# Changes to a minibinder against a nuclear transport factor 2 family protein

The target is a nuclear transport factor 2 family protein from Chitinophagaceae, possibly a single domain of it. The binder is a 94-residue minibinder.

Target sequence: MKFFFFIAMALTPFVHAVAQNKTSMELMTIQKRMEQYIAAVDAGDFKNAEKFLDNEFRVVLNNYNNSGTVASIGREQYLGMMETGKVGGNKRILSFLLIDIQDEAALVKLKLEGEKNVFINYYNLVKKNNEWLIVNDQPQISSKSASNQ

Starting binder: MTRKILIPIDGNDDGDSLTDTLKRVVKRAGENTTLIVPIPVKKVDEDIKKKYASLARSLLNDADDGDGSLELFIVPVEKNVAPNTAALKQVEEV

Predicted starting complex, target first:
């Protein structure tokens, strides 16, 4: 009785510590992957950027060029825009606004501050084969007011 | 615990506004959630750690969490450090 009781008591703190480590590891993994992805995008490094994207990845754009419609840019088109310099070529300051993980799904909200624009980007991720992949990017772009002066 | 949320809160120059924000965040978090809130501060010391630990307990006590499955970590971090990474490491070390 006392021997089994001590074993149970000793294992309870260990199980709690392991659960806390897993929570921090998953949050830190997603944070590191998003940092690496944004760095690749900003550099126009499409070969490194593609490693973070699911095959079904797309960018969803509301009212692109005052179109009044929602448009999407598929994975290969977006990577091609990086290759041709239409995406990337400037460095942005990244701040995390939210990381929200539910089992094998995650939502990440980022602030990306560039020279002329501020981006609020909403990302959806999935965990496939024990790897977090980006499936969706929905940017909201605002001009910085300093450009008027 | 199946849901993990990291939500940094900046602009905490007003203690009352911070408390109101944290109440809303806690209310929306729901059951079976680990909520980690990095708070940038000028200096991390024992007084500031005790302040935010007490605030976290107060917020959990005031929340009607039903089954007590909500965990709340309010983690003070220094302004000149990457606050999310510092907060995650501090929680991991607990």
């Amino acid at each position: 009785m006392k021997f089994f009781f001590f074993i149970a008591m000793a294992l309870t703190p260990f199980v709690h510590a392991v659960a806390q480590n897993k929570t921090s590891m998953e949050l830190m993994t997603i944070q590191k992957r998003m940092e690496q992805y944004i760095a690749a995008v900003d550099a126009g490094d499409f070969k490194n950027a593609e490693k973070f994207l699911d095959n079904e990845f797309r960018v969803v754009l509301n009212n692109y060029n005052n179109s009044g419609t929602v448009a999407s840019i598929g994975r290969e088109q977006y990577l091609g825009m990086m290759e041709t310099g239409k995406v990337g070529g400037n460095k942005r300051i990244l701040s995390f606004l939210l990381i929200d993980i539910q089992d094998e799904a995650a939502l990440v909200k980022l602030k990306l501050e560039g020279e002329k624009n501020v981006f609020i980007n909403y990302y959806n991720l999935v965990k496939k084969n024990n790897e977090w992949l980006i499936v969706n990017d929905q940017p909201q772009i605002s001009s910085k007011s300093a450009s008027n002066q | 615990m199946t849901r993990k949320i990291l939500i940094p809160i900046d602009g905490n120059d007003d203690g009352d506004s911070l408390t109101d924000t944290l109440k809303r965040v806690v209310k929306r978090a729901g059951e079976n959630t680990t909520l980690i809130v990095p708070i940038p501060v000028k200096k991390v010391d024992e007084d500031i750690k005790k302040k935010y630990a007490s605030l976290a307990r107060s917020l959990l006590n005031d929340a009607d969490d039903g089954d007590g499955s909500l965990e709340l970590f309010i983690v003070p971090v220094e302004k000149n450090v990457a606050p999310n990474t510092a907060a995650l490491k501090q929680v991991e070390e607990v």

The target's site combines a helical face, including Q20, T23, S24, L27, M28 and Q31, with a strand from F96 to Q102 and the loop residue D103. All structures and outcomes here are a model's predictions, unverified by measurement.

Each candidate is made from, and compared with, the reference: the best design so far, initially the starting binder. Changed positions always belong to the binder.

## Candidate 1

The changes are P to M at position 8 and E to K at position 92. P8, in a loop, rests on target L97, while E92, in the third helix, lies against target S24.

The pair is a predicted loss for binding, and the reference stays. The model cannot place this binder reliably, so no contacts show which change is responsible.

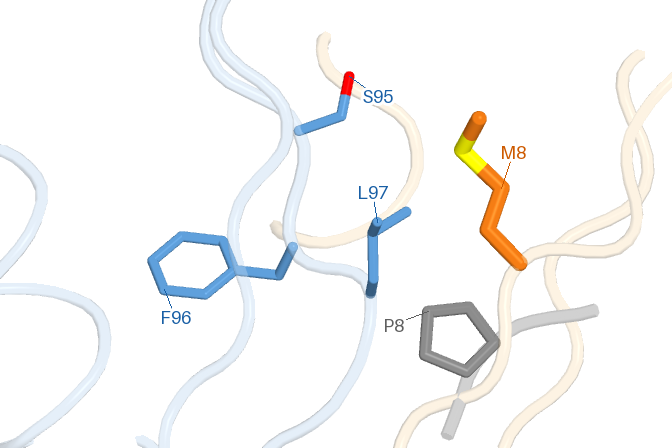
P to M at position 8 near target S95, F96 and L97, with the old side chain gray, the new one orange and target residues blue. Throughout, dashed lines are the polar contacts of just the one model drawn; the description keeps to bonds found in a majority of the models.

## Candidate 2

This candidate has K to E at position 4 and E to D at position 71. K4, in the first strand, touches target T23 and L27, forms a salt bridge with E26 and pairs its backbone with I101. Binder E71, in the third strand, grazes target H16.

Per the model, the pair probably boosts affinity, and it becomes the reference. The binder shifts. E4 loses the salt bridge but keeps the backbone pairing, adds packing against target S24 and I101, and hydrogen-bonds to the backbone of L27. D71 makes no lasting contact, while binder T2 gains hydrogen bonds to target Q102 and D103. A better-seated strand may explain the gain, though neither change is tested alone.

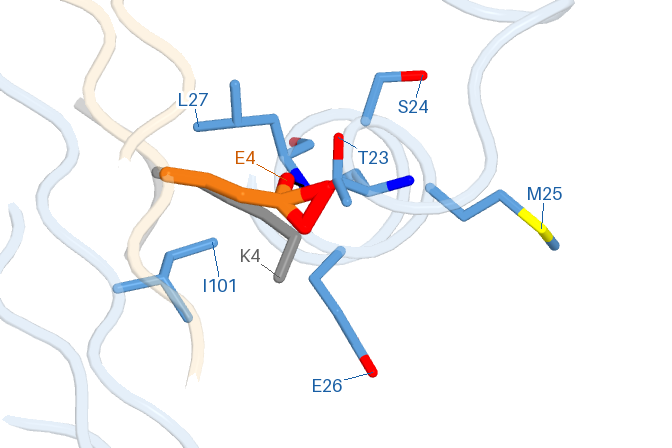
K to E at position 4, with the old binder laid onto the new pose, near target T23, S24, E26, L27 and I101.

## Candidate 3

The change is N to I at position 84, in the third helix, where the asparagine only brushes target F4 and F5.

By the model's reckoning, this variant binds about as well as the reference, which is kept. In a shifted pose, I84 lies against target Q31 and F96, but this added packing brings no evident benefit.

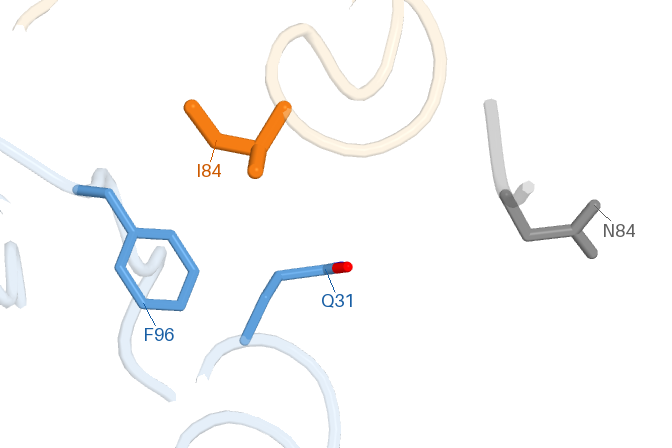
N to I at position 84, with the old binder laid onto the new pose, near target Q31 and F96.

## Candidate 4

The change is I to K at position 5, in the first strand. I5 lightly touches target L27, L98, I99 and D100.

The model says lysine greatly weakens the interface, so the reference stands. No dependable pose emerges, although target D100 offers an opposite charge. Branched isoleucine favors strand geometry, and losing it may unsettle the segment that pairs with the target.

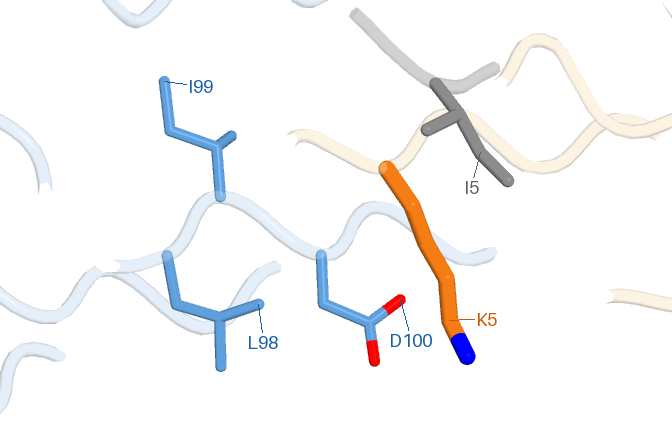
I to K at position 5 near target L98, I99 and D100.

## Candidate 5

Here E to A at position 4 joins I to P at position 5. E4 contacts the target helix from T23 to L27 and pairs with target I101, while I5 skims the target strand.

If these changes go ahead, the reference is expected to be by far the better binder, so they are dropped. The bound arrangement is uncertain. Proline lacks a backbone NH and commonly disrupts strands, making it a plausible cause, though alanine also removes side-chain contacts.

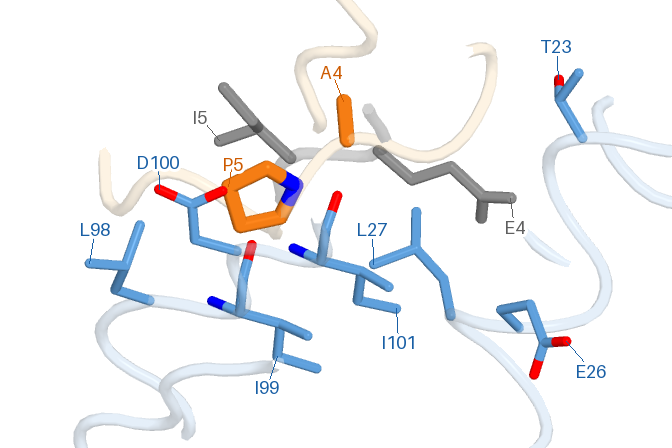
E to A at position 4 and I to P at position 5, laid onto the reference pose, near target T23, E26, L27 and L98 to I101.

## Candidate 6

The changes are L to A at position 6 and P to I at position 38. L6, in the first strand, touches target F14 and L27 and pairs its backbone with I99. Binder P38, in the second strand, also meets target F14.

Together they are a computed loss for binding, and neither is kept. A6 retains its contacts with target L27 and I99, but the pose shifts and both positions lose F14. Binder I36 and E4 also lose, respectively, packing and a hydrogen bond with target L27. Reduced hydrophobic burial is a likely cost, which cannot be assigned to one change.

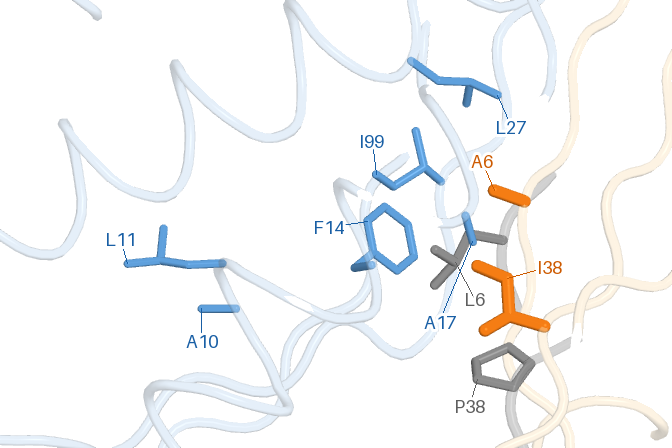
L to A at position 6 and P to I at position 38 near target F14, L27 and I99.

## Candidate 7

The change is L to I at position 6, where leucine sits against target F14 and L27 and bonds to the I99 backbone.

Per the model, isoleucine probably raises affinity, and this becomes the reference. I6 keeps L27 and the backbone pairing, and now packs against target I99 instead of F14. As the pose shifts, binder I5 meets target D100 and binder N84 hydrogen-bonds to target Q31, while binder E4 and I36 give up some contacts. Isoleucine's branching near the backbone may suit this strand while preserving hydrophobic bulk.

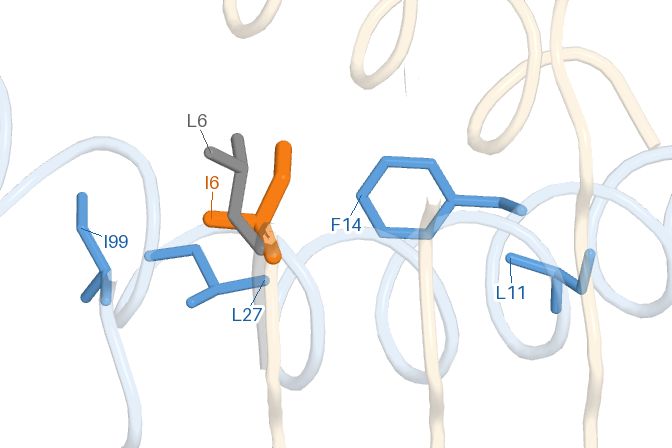
L to I at position 6 near target L11, F14, L27 and I99.

## Candidate 8

This candidate has M to S at position 1 and E to D at position 4. The terminal M1 rests on target D103. E4 touches target T23 and L27 and pairs with I101.

By the model's reckoning, the variant is a stronger binder than the reference and replaces it. D4 keeps those contacts and adds a hydrogen bond to target T23, which S1 only grazes. Binder L88 gains packing against target S24. The shorter acid may be better placed to meet the threonine hydroxyl, though the serine could also contribute.

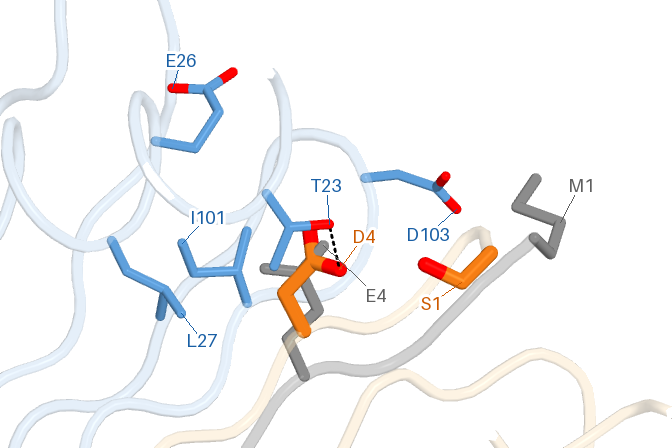
E to D at position 4 and M to S at position 1 near target T23, L27, I101 and D103.

## Candidate 9

The changes are I to L at both positions 6 and 7, in the first strand. I6 contacts target L27 and I99, and I7 lies on target L98.

The model says the pair weakens the interface, and the reference is retained. L6 keeps the same partners, but L7 only brushes target L97 and L98. A few contacts gained elsewhere apparently do not compensate. Looser packing at position 7 and leucine's lower strand preference are both possible reasons.

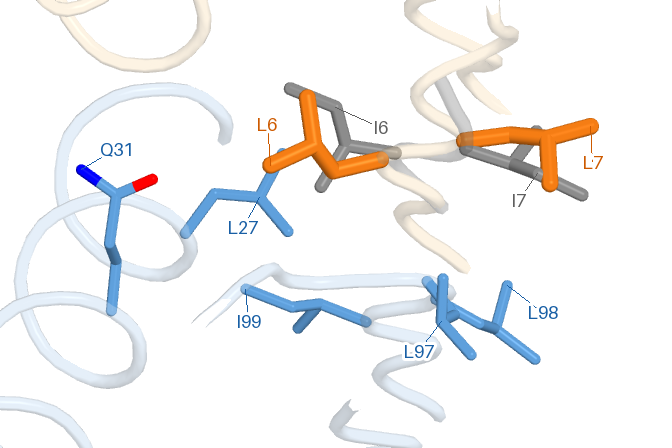
I to L at positions 6 and 7 near target L27, L97, L98 and I99.

## Candidate 10

Here I to V at position 5 accompanies L to F at position 88. I5 touches target D100, and L88, in the third helix, nestles among target S24, L27 and M28.

With both in place, the reference is predicted to remain much the better binder, and it stays. The model finds no convincing pose. Phenylalanine may be too bulky for this helical patch, but a cost from the smaller valine cannot be excluded.

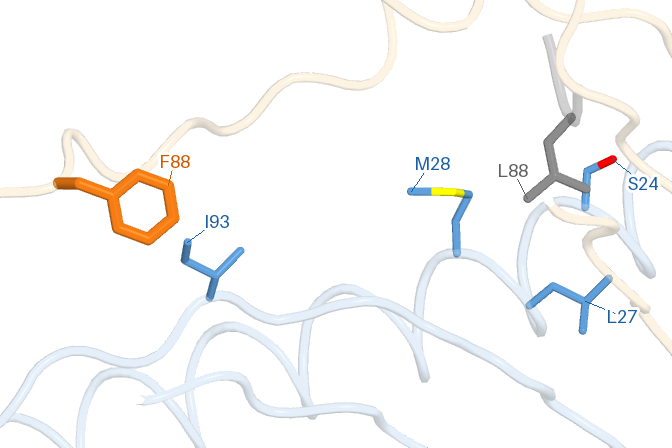
L to F at position 88, laid onto the reference pose, near target S24, L27 and M28.

## Candidate 11

The change is N to V at position 84, whose amide now hydrogen-bonds to target Q31.

Valine is a modelled loss for binding and is not kept. V84 touches target F96, the binder shifts, and its L88 trades target S24 for Q31. Losing the hydrogen bond probably matters. That fits the neutral isoleucine in candidate 3, whose reference had no such bond to lose.

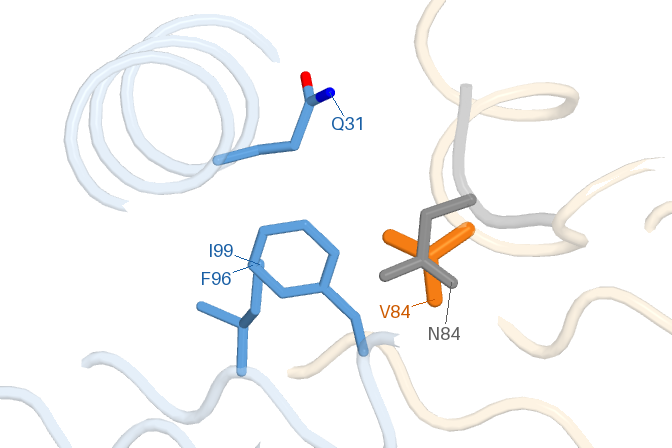
N to V at position 84 near target Q31, F96 and I99.

## Candidate 12

The changes are T to S at position 2 and D to S at position 4. T2, in the opening loop, hydrogen-bonds to target Q102 and D103. D4 bonds to target T23 and I101 and touches L27.

Per the model, the pair probably lowers affinity, so the reference holds. S4 keeps the same contacts as aspartate. S2 retains bonds involving backbone atoms but loses the side-chain bond to target Q102. That loss, or the missing charge at position 4, could account for the result.

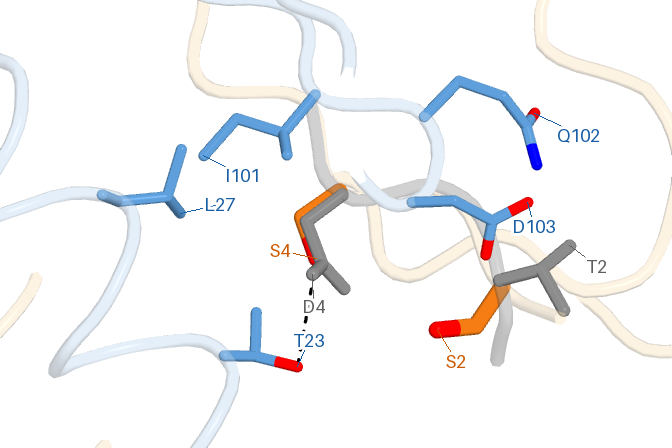
D to S at position 4 and T to S at position 2 near target T23, L27, I101, Q102 and D103.

## Candidate 13

This candidate has N to H at position 84 and E to K at position 92, both in the third helix. N84 hydrogen-bonds to target Q31, and E92 rests against target S24.

By the model's reckoning, the variant binds far more weakly than the reference, which remains. H84 touches target Q31 and F96 without the hydrogen bond, K92 scarcely reaches target N21 and S24, and binder L88 loses target M28. The helix seems to loosen its hold, with each change's share unresolved.

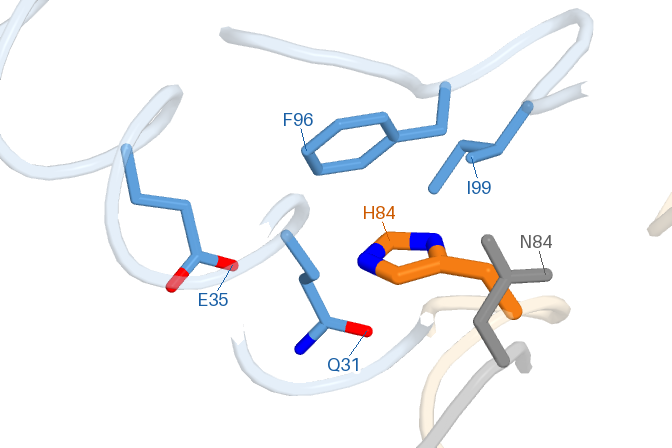
N to H at position 84 near target Q31, E35, F96 and I99.

## Candidate 14

The change is E to A at position 92, where glutamate lies against target S24.

The model says alanine leaves the interface about as strong, and the reference is unchanged. A92 makes only glancing contact with target N21 and S24, suggesting that the glutamate contributes little. Lysine here could still be harmful, since it is never tested alone.

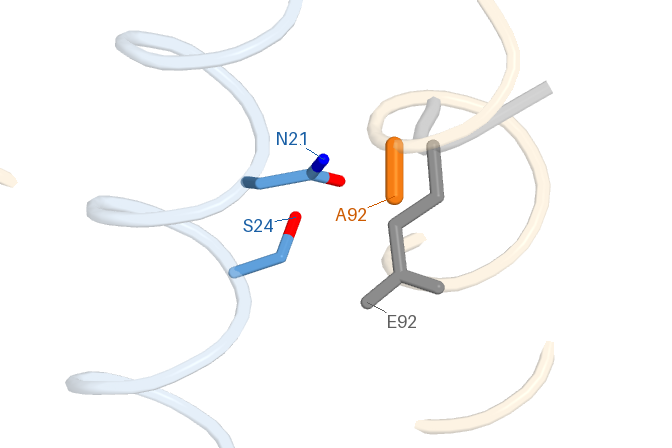
E to A at position 92 near target N21 and S24.

## Candidate 15

The change is A to K at position 53, in the second helix, which has no persistent target contact at this residue.

If it goes ahead, the reference is expected to be matched as a binder, so the change is not adopted. K53 also stays clear of the target, which probably explains the tolerance.

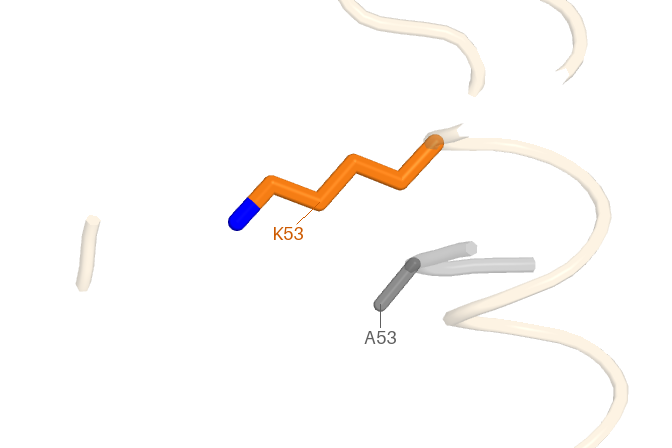
A to K at position 53, with no target residue close enough to draw.

## The resulting design

Candidate 8 is the best overall and is predicted to bind far better than the start. It carries M to S at position 1, K to D at position 4, L to I at position 6 and E to D at position 71, and its interface is modelled with confidence.

Final binder: STRDIIIPIDGNDDGDSLTDTLKRVVKRAGENTTLIVPIPVKKVDEDIKKKYASLARSLLNDADDGDGSLDLFIVPVEKNVAPNTAALKQVEEV

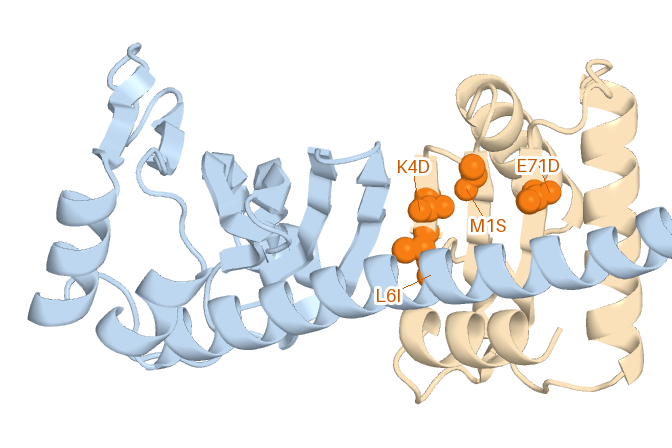
The final complex, with the target pale blue, the binder pale orange and side chains that differ from the start as orange spheres.

## What this target wants from a binder

The predictions favor a binder strand that pairs with the target's, through backbone bonds from positions 2, 4 and 6 to target D103, I101 and I99. Isoleucine at position 6, against target L27 and I99, is the one gain isolated by a single change. Isoleucine is also preferred to lysine at position 5. Paired changes give more tentative support to isoleucine at 7 against target L98, threonine at 2 bonding to target Q102, and aspartate at 4 bonding to target T23.

On the binder's third helix, they favor asparagine at 84 to hydrogen-bond with target Q31 and, less certainly, leucine at 88 against target S24, L27 and M28. Alanine at 92 and lysine at 53 are tolerated.

The predictions argue against lysine at 5 and against trading an established hydrogen bond at 84 for packing. Proline at 5, alanine at 6, phenylalanine at 88 and lysine at 92 also merit caution, although each appears only alongside another change.